The starting design is an antibody Fv that sits against the strands and neighbouring loops of a DUF4397 domain-containing protein from the Terrabacteria group. Loops from both chains make largely hydrophobic contacts, supported by hydrogen bonds and salt bridges. Nothing here is measured: all structures and effects on binding are computed.

Target sequence: MIRKKKPNTMNMEQPEAVQTNRAYVRFVHLSPNAPSVDITLPNGPALFSDVTFEETTEYIEVRPATYTLQVRPARNTNQVVLSVPNVTLEPGKVYTVYAVGLLNEDPALSALYLEDGV

Starting design: VH: EVQLVESGGGLVQPGGSLRLSCAASGFTFSVPVDHWVRQAPGQGLEWVAYIFPGAVHTSYADSVKGRFTISADTSKNTAYLQMNSLRAEDTAVYYCARISFRLPSEGPGKPFIYWGQGTLVTVSS VL: DIQMTQSPSSLSASVGDRVTITCRASQSIGNELAWYQQKPGKAPKLLIYSASSLQSGVPSRFSGSRSGTDFTLTISSLQPEDFATYYCQQTYLGVGPWTFGQGTKVEIK

Structure prediction before any mutation:
């Protein structure tokens, strides 16, 4: 059964975030042989940390943009096990990203994503 | 054009076994998750199991764990439900349902849920 | 597990009536809720997905809404073909497990 990961305890809005259209994204770890992972921007902060198999995160608010997302073993700053380019998150929309498949086996580790809402 | 067709239902004695099939056709650009949902006579809908072959992932309702096994043959675009140790309370119409996910290269999309017509399983002495 | 409490279990209405059916989730599920119509001997037909999005080919008299964990299906002006049983479904990431409400039978008054 896929379970919710306990969210990070701090979430602060910036003044300009109140006036800006936002996009929302969560992550689901469905790769049975992959370790706990962090989902990061290239050279950037983790969007989601320490997500284990069969966990879904809470949604986070992000600026609408096109992102490259990187999946890394948790707390590993130098290893990327999956790179997902061209993830476009539009204003006012809600998305889910899934990591699926098998690390170093078939079917290969990959990502799926969908728009959740209106 | 898209179609899900269940087969394999019938009459079986308690303790017996049946294997249901859900054959899919007409799907394009599809990463499937296949579900079985059942409906006992005069009752509501009850989720039974899913298989997500792309994630190598299955899940079962508590009422069927250890007795039912879901599997798939991706080369035949078909999902199966092996039902063992059948009980009278397993009597139902069994529907298959499919969610088709899109690949990242196809861009984001809303999921579509498709249903088959159902196949009747009767467990009776 | 998430429980879906659907009400009422049945209702009687006349053609032209406004009908509302509610589902309450036992915990927060965001917009991960679908509404189905089912007629005797037929598979469920998807009406609403993502709480409020109308499925293609479904008449605009059907609408869905959410307030917290309370979800409502509304038929703005009931038609003869709308006499059926309706189910809500918590879709849980689209993947599952799925949870259905107990159903609401809409009958002719």

Numbering runs sequentially along each chain. Binder residues are marked heavy or light, and all others belong to the target.

Does heavy P104V/K110Y leave binding unchanged? No, predicted binding goes down. In CDR-H3, heavy Pro104 rests on Ala111 and Leu112, while heavy Lys110 forms a salt bridge with Glu115. The variant has no reliable pose, but losing proline's rigidity or lysine's charge could explain the drop. The starting design stays.

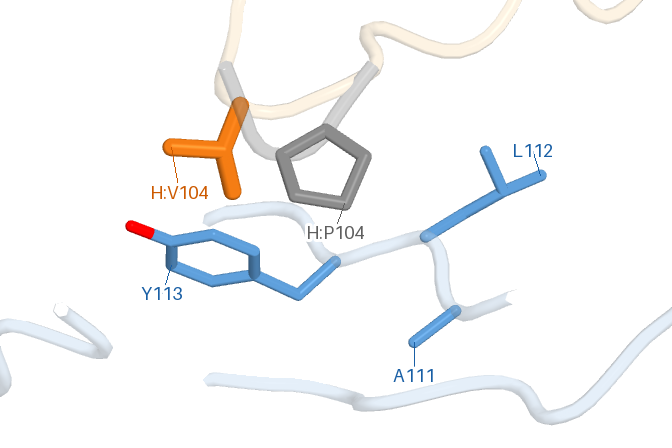
Heavy P104V is overlaid on the earlier pose, with the old side chain gray, the new one orange, and target Ala111, Leu112 and Tyr113 blue. Dashes in these pictures mark polar contacts in a single prediction; the discussion ignores those that don't recur across predictions.

Is binding worse or better with heavy P104L/K110H? Worse, by prediction, so neither change is kept. Again the binder cannot be placed with confidence. Leucine lacks the ring that lies against Ala111 and Leu112, and histidine, being mostly neutral, is probably a poor partner for Glu115.

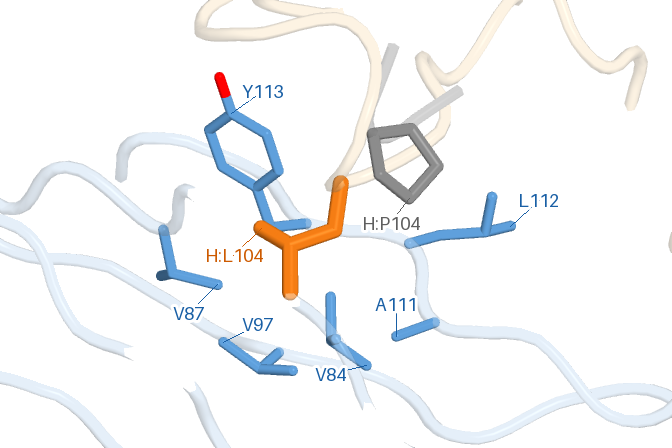
Heavy P104L is shown with target Val84, Val87, Ala111, Leu112 and Tyr113.

Should heavy L103Y with light L93M go into the next round? Yes; the pair is predicted to boost binding and gives the best design so far. Heavy Leu103 only grazes Leu112, whereas tyrosine's broad ring settles against it. Light Met93 trades leucine's contacts with Ile2, Arg26, Val28 and Thr56 for Leu114, keeping the backbone hydrogen bond to Tyr98. Heavy Gly109 also gains backbone hydrogen bonds with Tyr113 and Glu115. Either change could be responsible.

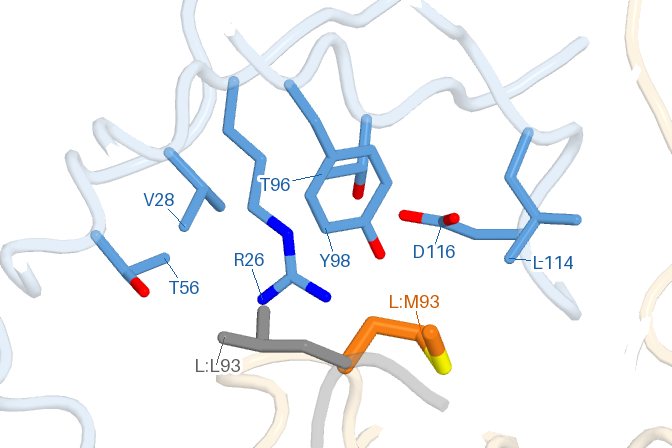
Light L93M is shown with target Arg26, Val28, Thr56, Tyr98 and Leu114.

Does heavy V56I with light G94D leave binding unchanged? No, modelled binding falls sharply, and the pair is dropped. Heavy Val56 nestles against Leu102 and Pro107, while light Gly94 skims Ile2 and Arg26. No dependable pose emerges, so crowding by isoleucine or lost glycine flexibility remains a guess.

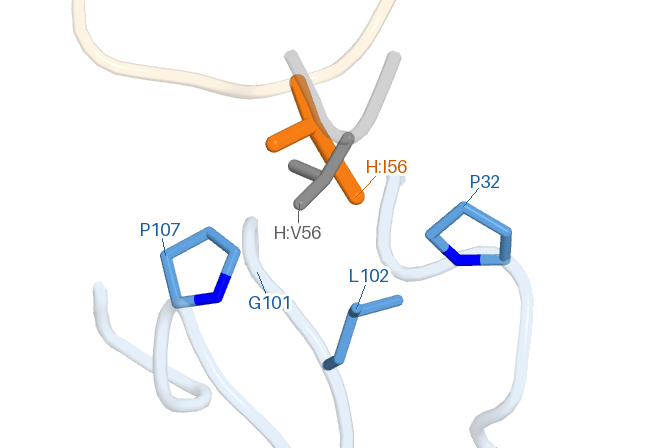
Heavy V56I appears with target Pro32, Gly101, Leu102 and Pro107.

Is binding worse or better with heavy F52Y and light I29F/G94L? Far worse in the prediction, so all are discarded. Heavy Phe52 lies on Leu30 and Val100, a greasy patch that may not welcome a hydroxyl. Light Ile29 has no lasting target contact, and light Gly94 again acquires a side chain. With the new pose uncertain, the cause cannot be located.

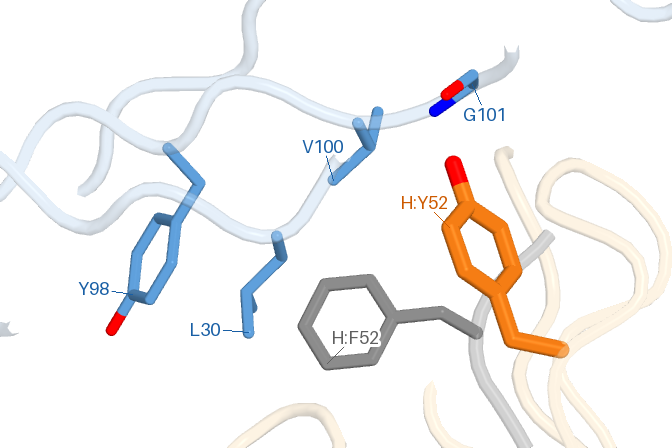
Heavy F52Y appears with target Leu30, Tyr98, Val100 and Gly101.

Should heavy F52Y/P108F with light Y92H be carried forward? No; the set is expected to undermine binding severely. Beforehand, heavy Pro108 touches Tyr95 and the stretch from Tyr113 to Glu115, and light Tyr92 leans on Lys4. The new contacts are unresolved. Phenylalanine may not fit the compact proline site, though the smaller histidine or the repeated heavy F52Y could also matter.

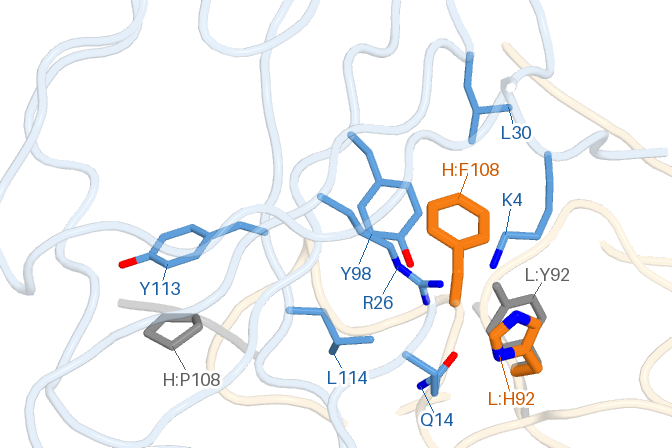
Heavy P108F and light Y92H are overlaid on the earlier pose with target Lys4, Arg26, Tyr113 and Leu114.

Does heavy P104I/P108Q leave binding unchanged? No, computed binding drops steeply, and both prolines stay. Each touches Tyr113 in the best design so far, while the variant finds no convincing placement. Valine, leucine and isoleucine have now all accompanied losses at heavy position 104, suggesting that proline shapes the loop, although none is tested alone.

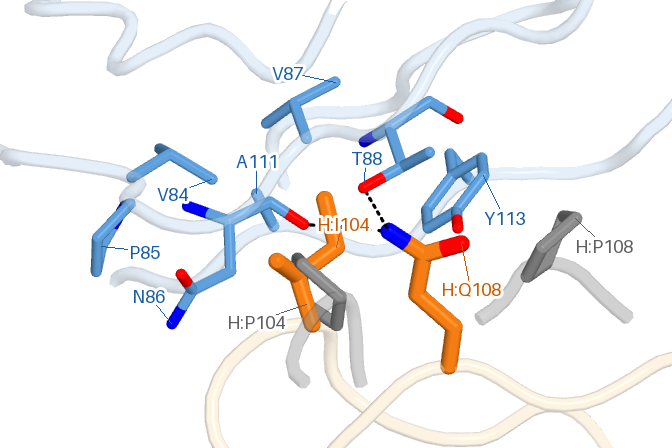
Heavy P104I/P108Q is shown with target Val84, Val87, Thr88 and Tyr113.

Is binding worse or better with heavy V31I/V56K/G109L? Much worse, as modelled, and the set is left behind. Heavy Val31 contacts Leu112, and heavy Gly109 pairs with the backbone of Tyr113 and Glu115. Leucine might obstruct that close approach, and lysine brings charge to the nonpolar site at Leu102 and Pro107. There is no trustworthy pose to confirm either idea.

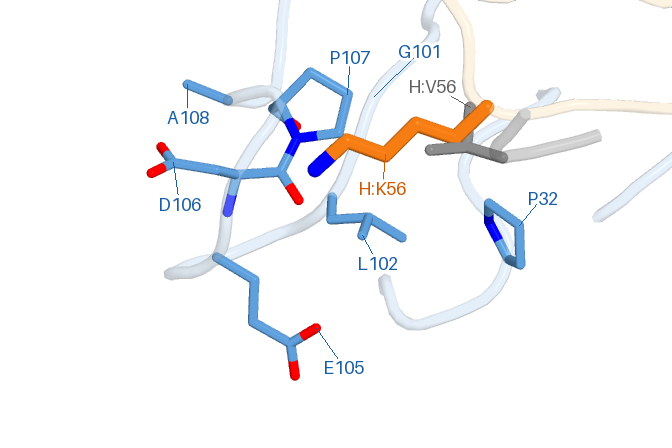
Heavy V56K is overlaid on the earlier pose near target Leu102, Glu105, Asp106 and Pro107.

Should heavy G107Y with light M93A be kept? No; predicted binding suffers badly. Heavy Gly107 only brushes Tyr113, but its flexibility may matter to the loop. Alanine at light position 93 removes most of the side chain that reaches Leu114. Both explanations are tentative, since the variant's placement is unclear.

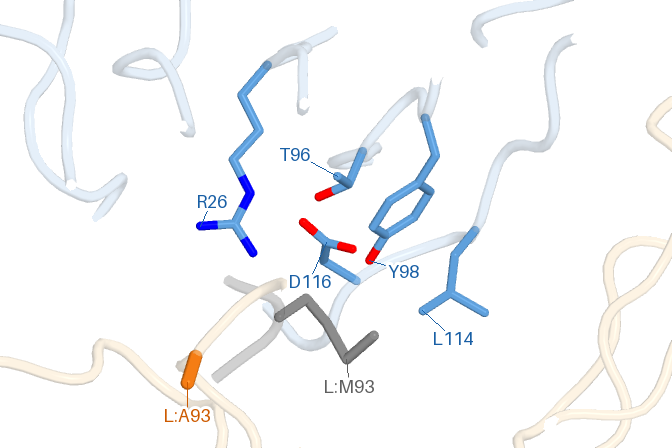
Light M93A is overlaid on the earlier pose near target Arg26, Tyr98 and Leu114.

Does light G30F/V95I leave binding unchanged? No, predicted binding goes up, making this the best design so far. Light Gly30 scarcely reaches Gln14, whereas phenylalanine lies against Pro15, Glu16, Ala17, Val18, Tyr24, Tyr59 and Val94. Light Ile95 exchanges valine's Leu30 contact for Ile2, stays on Tyr98 and adds a backbone hydrogen bond to it. Light Met93 loses its own bond to Tyr98, and light Glu32 its salt bridge with Arg26. Filling a largely hydrophobic pocket plausibly outweighs those losses, though the two changes are not separated.

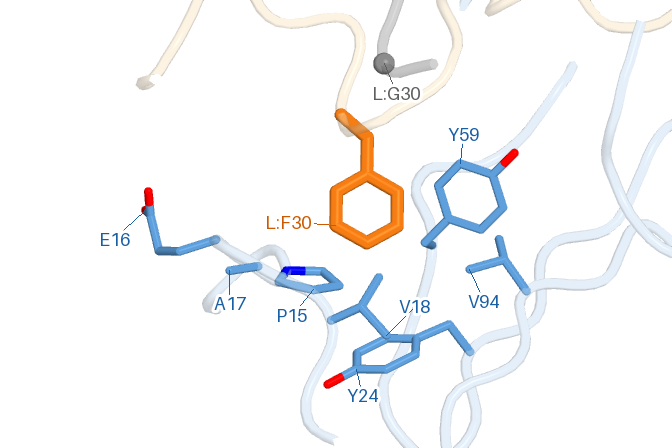
Light G30F appears with target Pro15, Val18, Tyr24, Tyr59 and Val94.

Is binding worse or better with light Y92E/M93Y? Far worse, by computation, so the pair is rejected. Light Tyr92 touches Lys4 and Tyr59 and hydrogen-bonds to Arg26 and Glu58; glutamate offers only a salt bridge with Lys4. Light Met93 touches Ile2 and Arg3, while tyrosine reaches Ile2, Lys4 and Thr56 and bonds through its backbone to Tyr98. The new charge pair may be poor compensation for the lost ring and its hydrogen bonds.

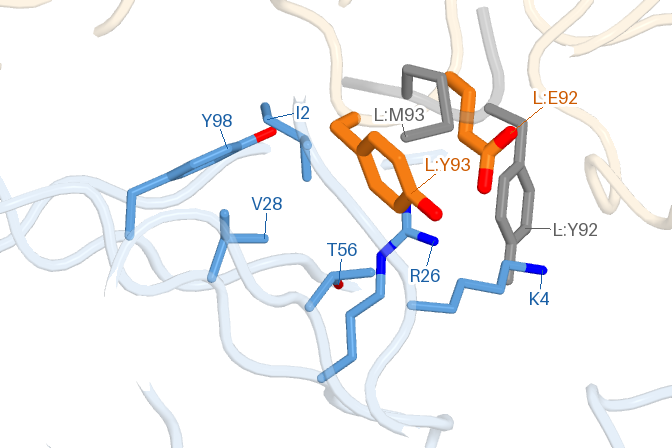
Light Y92E/M93Y is shown with target Ile2, Lys4, Thr56 and Tyr98, with the old binder laid onto the new pose.

Should heavy Y50W/F112H/I113Q be adopted? Yes; the set is expected to strengthen binding and becomes the best design so far. Heavy Tyr50 hardly meets Ile2, but the larger tryptophan covers Leu30 and Tyr98. Heavy position 112 has no steady contact before or after, and heavy Gln113 largely gives up isoleucine's hold on Val118. The pose shifts, and heavy Arg102 pairs with the backbone of Tyr113. The added aromatic packing may help, but so may the rearrangement.

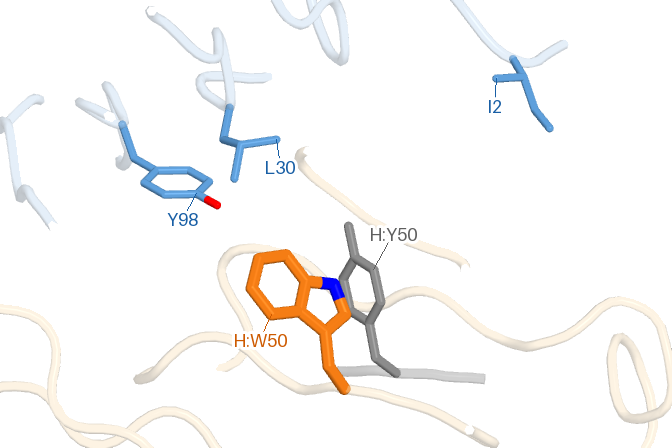
Heavy Y50W appears with target Ile2, Leu30 and Tyr98.

Does heavy I99E/Y103L with light F30G leave binding unchanged? No, modelled binding falls a long way, and none is kept. Heavy Ile99 rests on Leu114 and Val118, whereas glutamate, ill suited to nonpolar neighbours, makes no stable contact. Heavy Leu103 still meets Leu112, but light Gly30 vacates the pocket, and the pose moves. Lost hydrophobic packing is the likely cost, and the returning salt bridge between light Glu32 and Arg26 does not offset it.

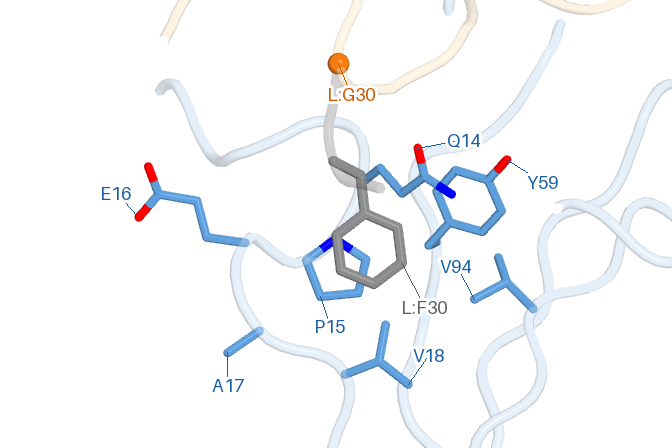
Light F30G is shown with target Gln14, Pro15, Val18, Tyr59 and Val94.

Is binding worse or better with heavy I99R and light G94F? Much worse, as predicted, so both are set aside. In a shifted pose, heavy Arg99 keeps Val118 and hydrogen-bonds to its backbone, but loses Leu114. Light Phe94 reaches Leu114 but lacks glycine's backbone hydrogen bond to Tyr98. Aspartate, leucine and phenylalanine all accompany large losses here, hinting that this loop needs glycine, though other changes are always present.

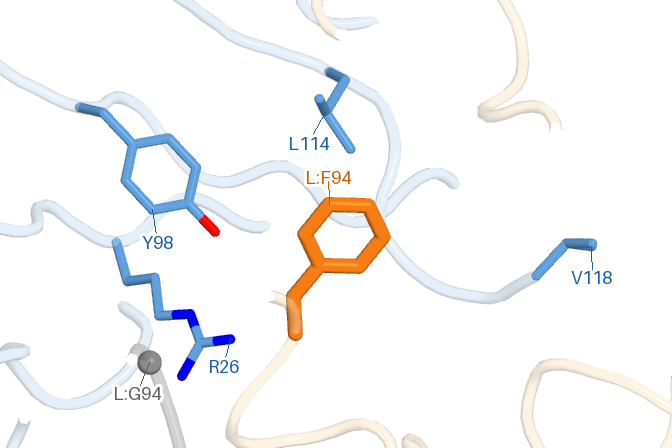
Light G94F is shown with target Arg26, Tyr98, Leu114 and Val118, with the old binder laid onto the new pose.

The best design overall carries heavy Y50W/L103Y/F112H/I113Q and light G30F/L93M/V95I. It is predicted to bind far better than the start, with a confidently modelled interface.

Final design: VH: EVQLVESGGGLVQPGGSLRLSCAASGFTFSVPVDHWVRQAPGQGLEWVAWIFPGAVHTSYADSVKGRFTISADTSKNTAYLQMNSLRAEDTAVYYCARISFRYPSEGPGKPHQYWGQGTLVTVSS VL: DIQMTQSPSSLSASVGDRVTITCRASQSIFNELAWYQQKPGKAPKLLIYSASSLQSGVPSRFSGSRSGTDFTLTISSLQPEDFATYYCQQTYMGIGPWTFGQGTKVEIK

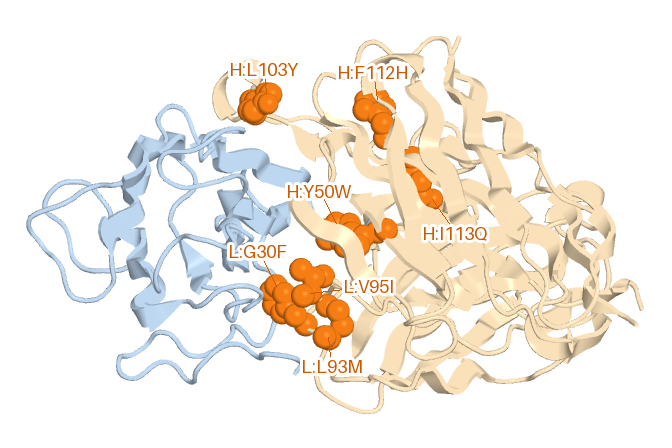
The final complex has the target in pale blue and the binder in pale orange, with changed side chains as orange spheres.

For this target, the predictions favor aromatic and aliphatic side chains on its hydrophobic patches. Light Phe30 fills the pocket by Tyr24, Tyr59 and Val94, and heavy Trp50 covers Leu30 and Tyr98. Heavy Phe52, Phe101 and Tyr103 gather around Leu112, while heavy Ile99 meets Leu114 and Val118. Light Tyr92 combines ring packing with hydrogen bonding, and backbone bonds join heavy Arg102 to Tyr113 and light Gly94 to Tyr98.

The predictions also favor keeping the residues that probably shape the loops: heavy Pro104, Gly107, Pro108 and Gly109, and light Gly94. They argue against adding bulk at those glycines, putting charge at heavy positions 56 and 99, or trading broad packing for a salt bridge. Because every round combines changes, each single-position preference remains an inference.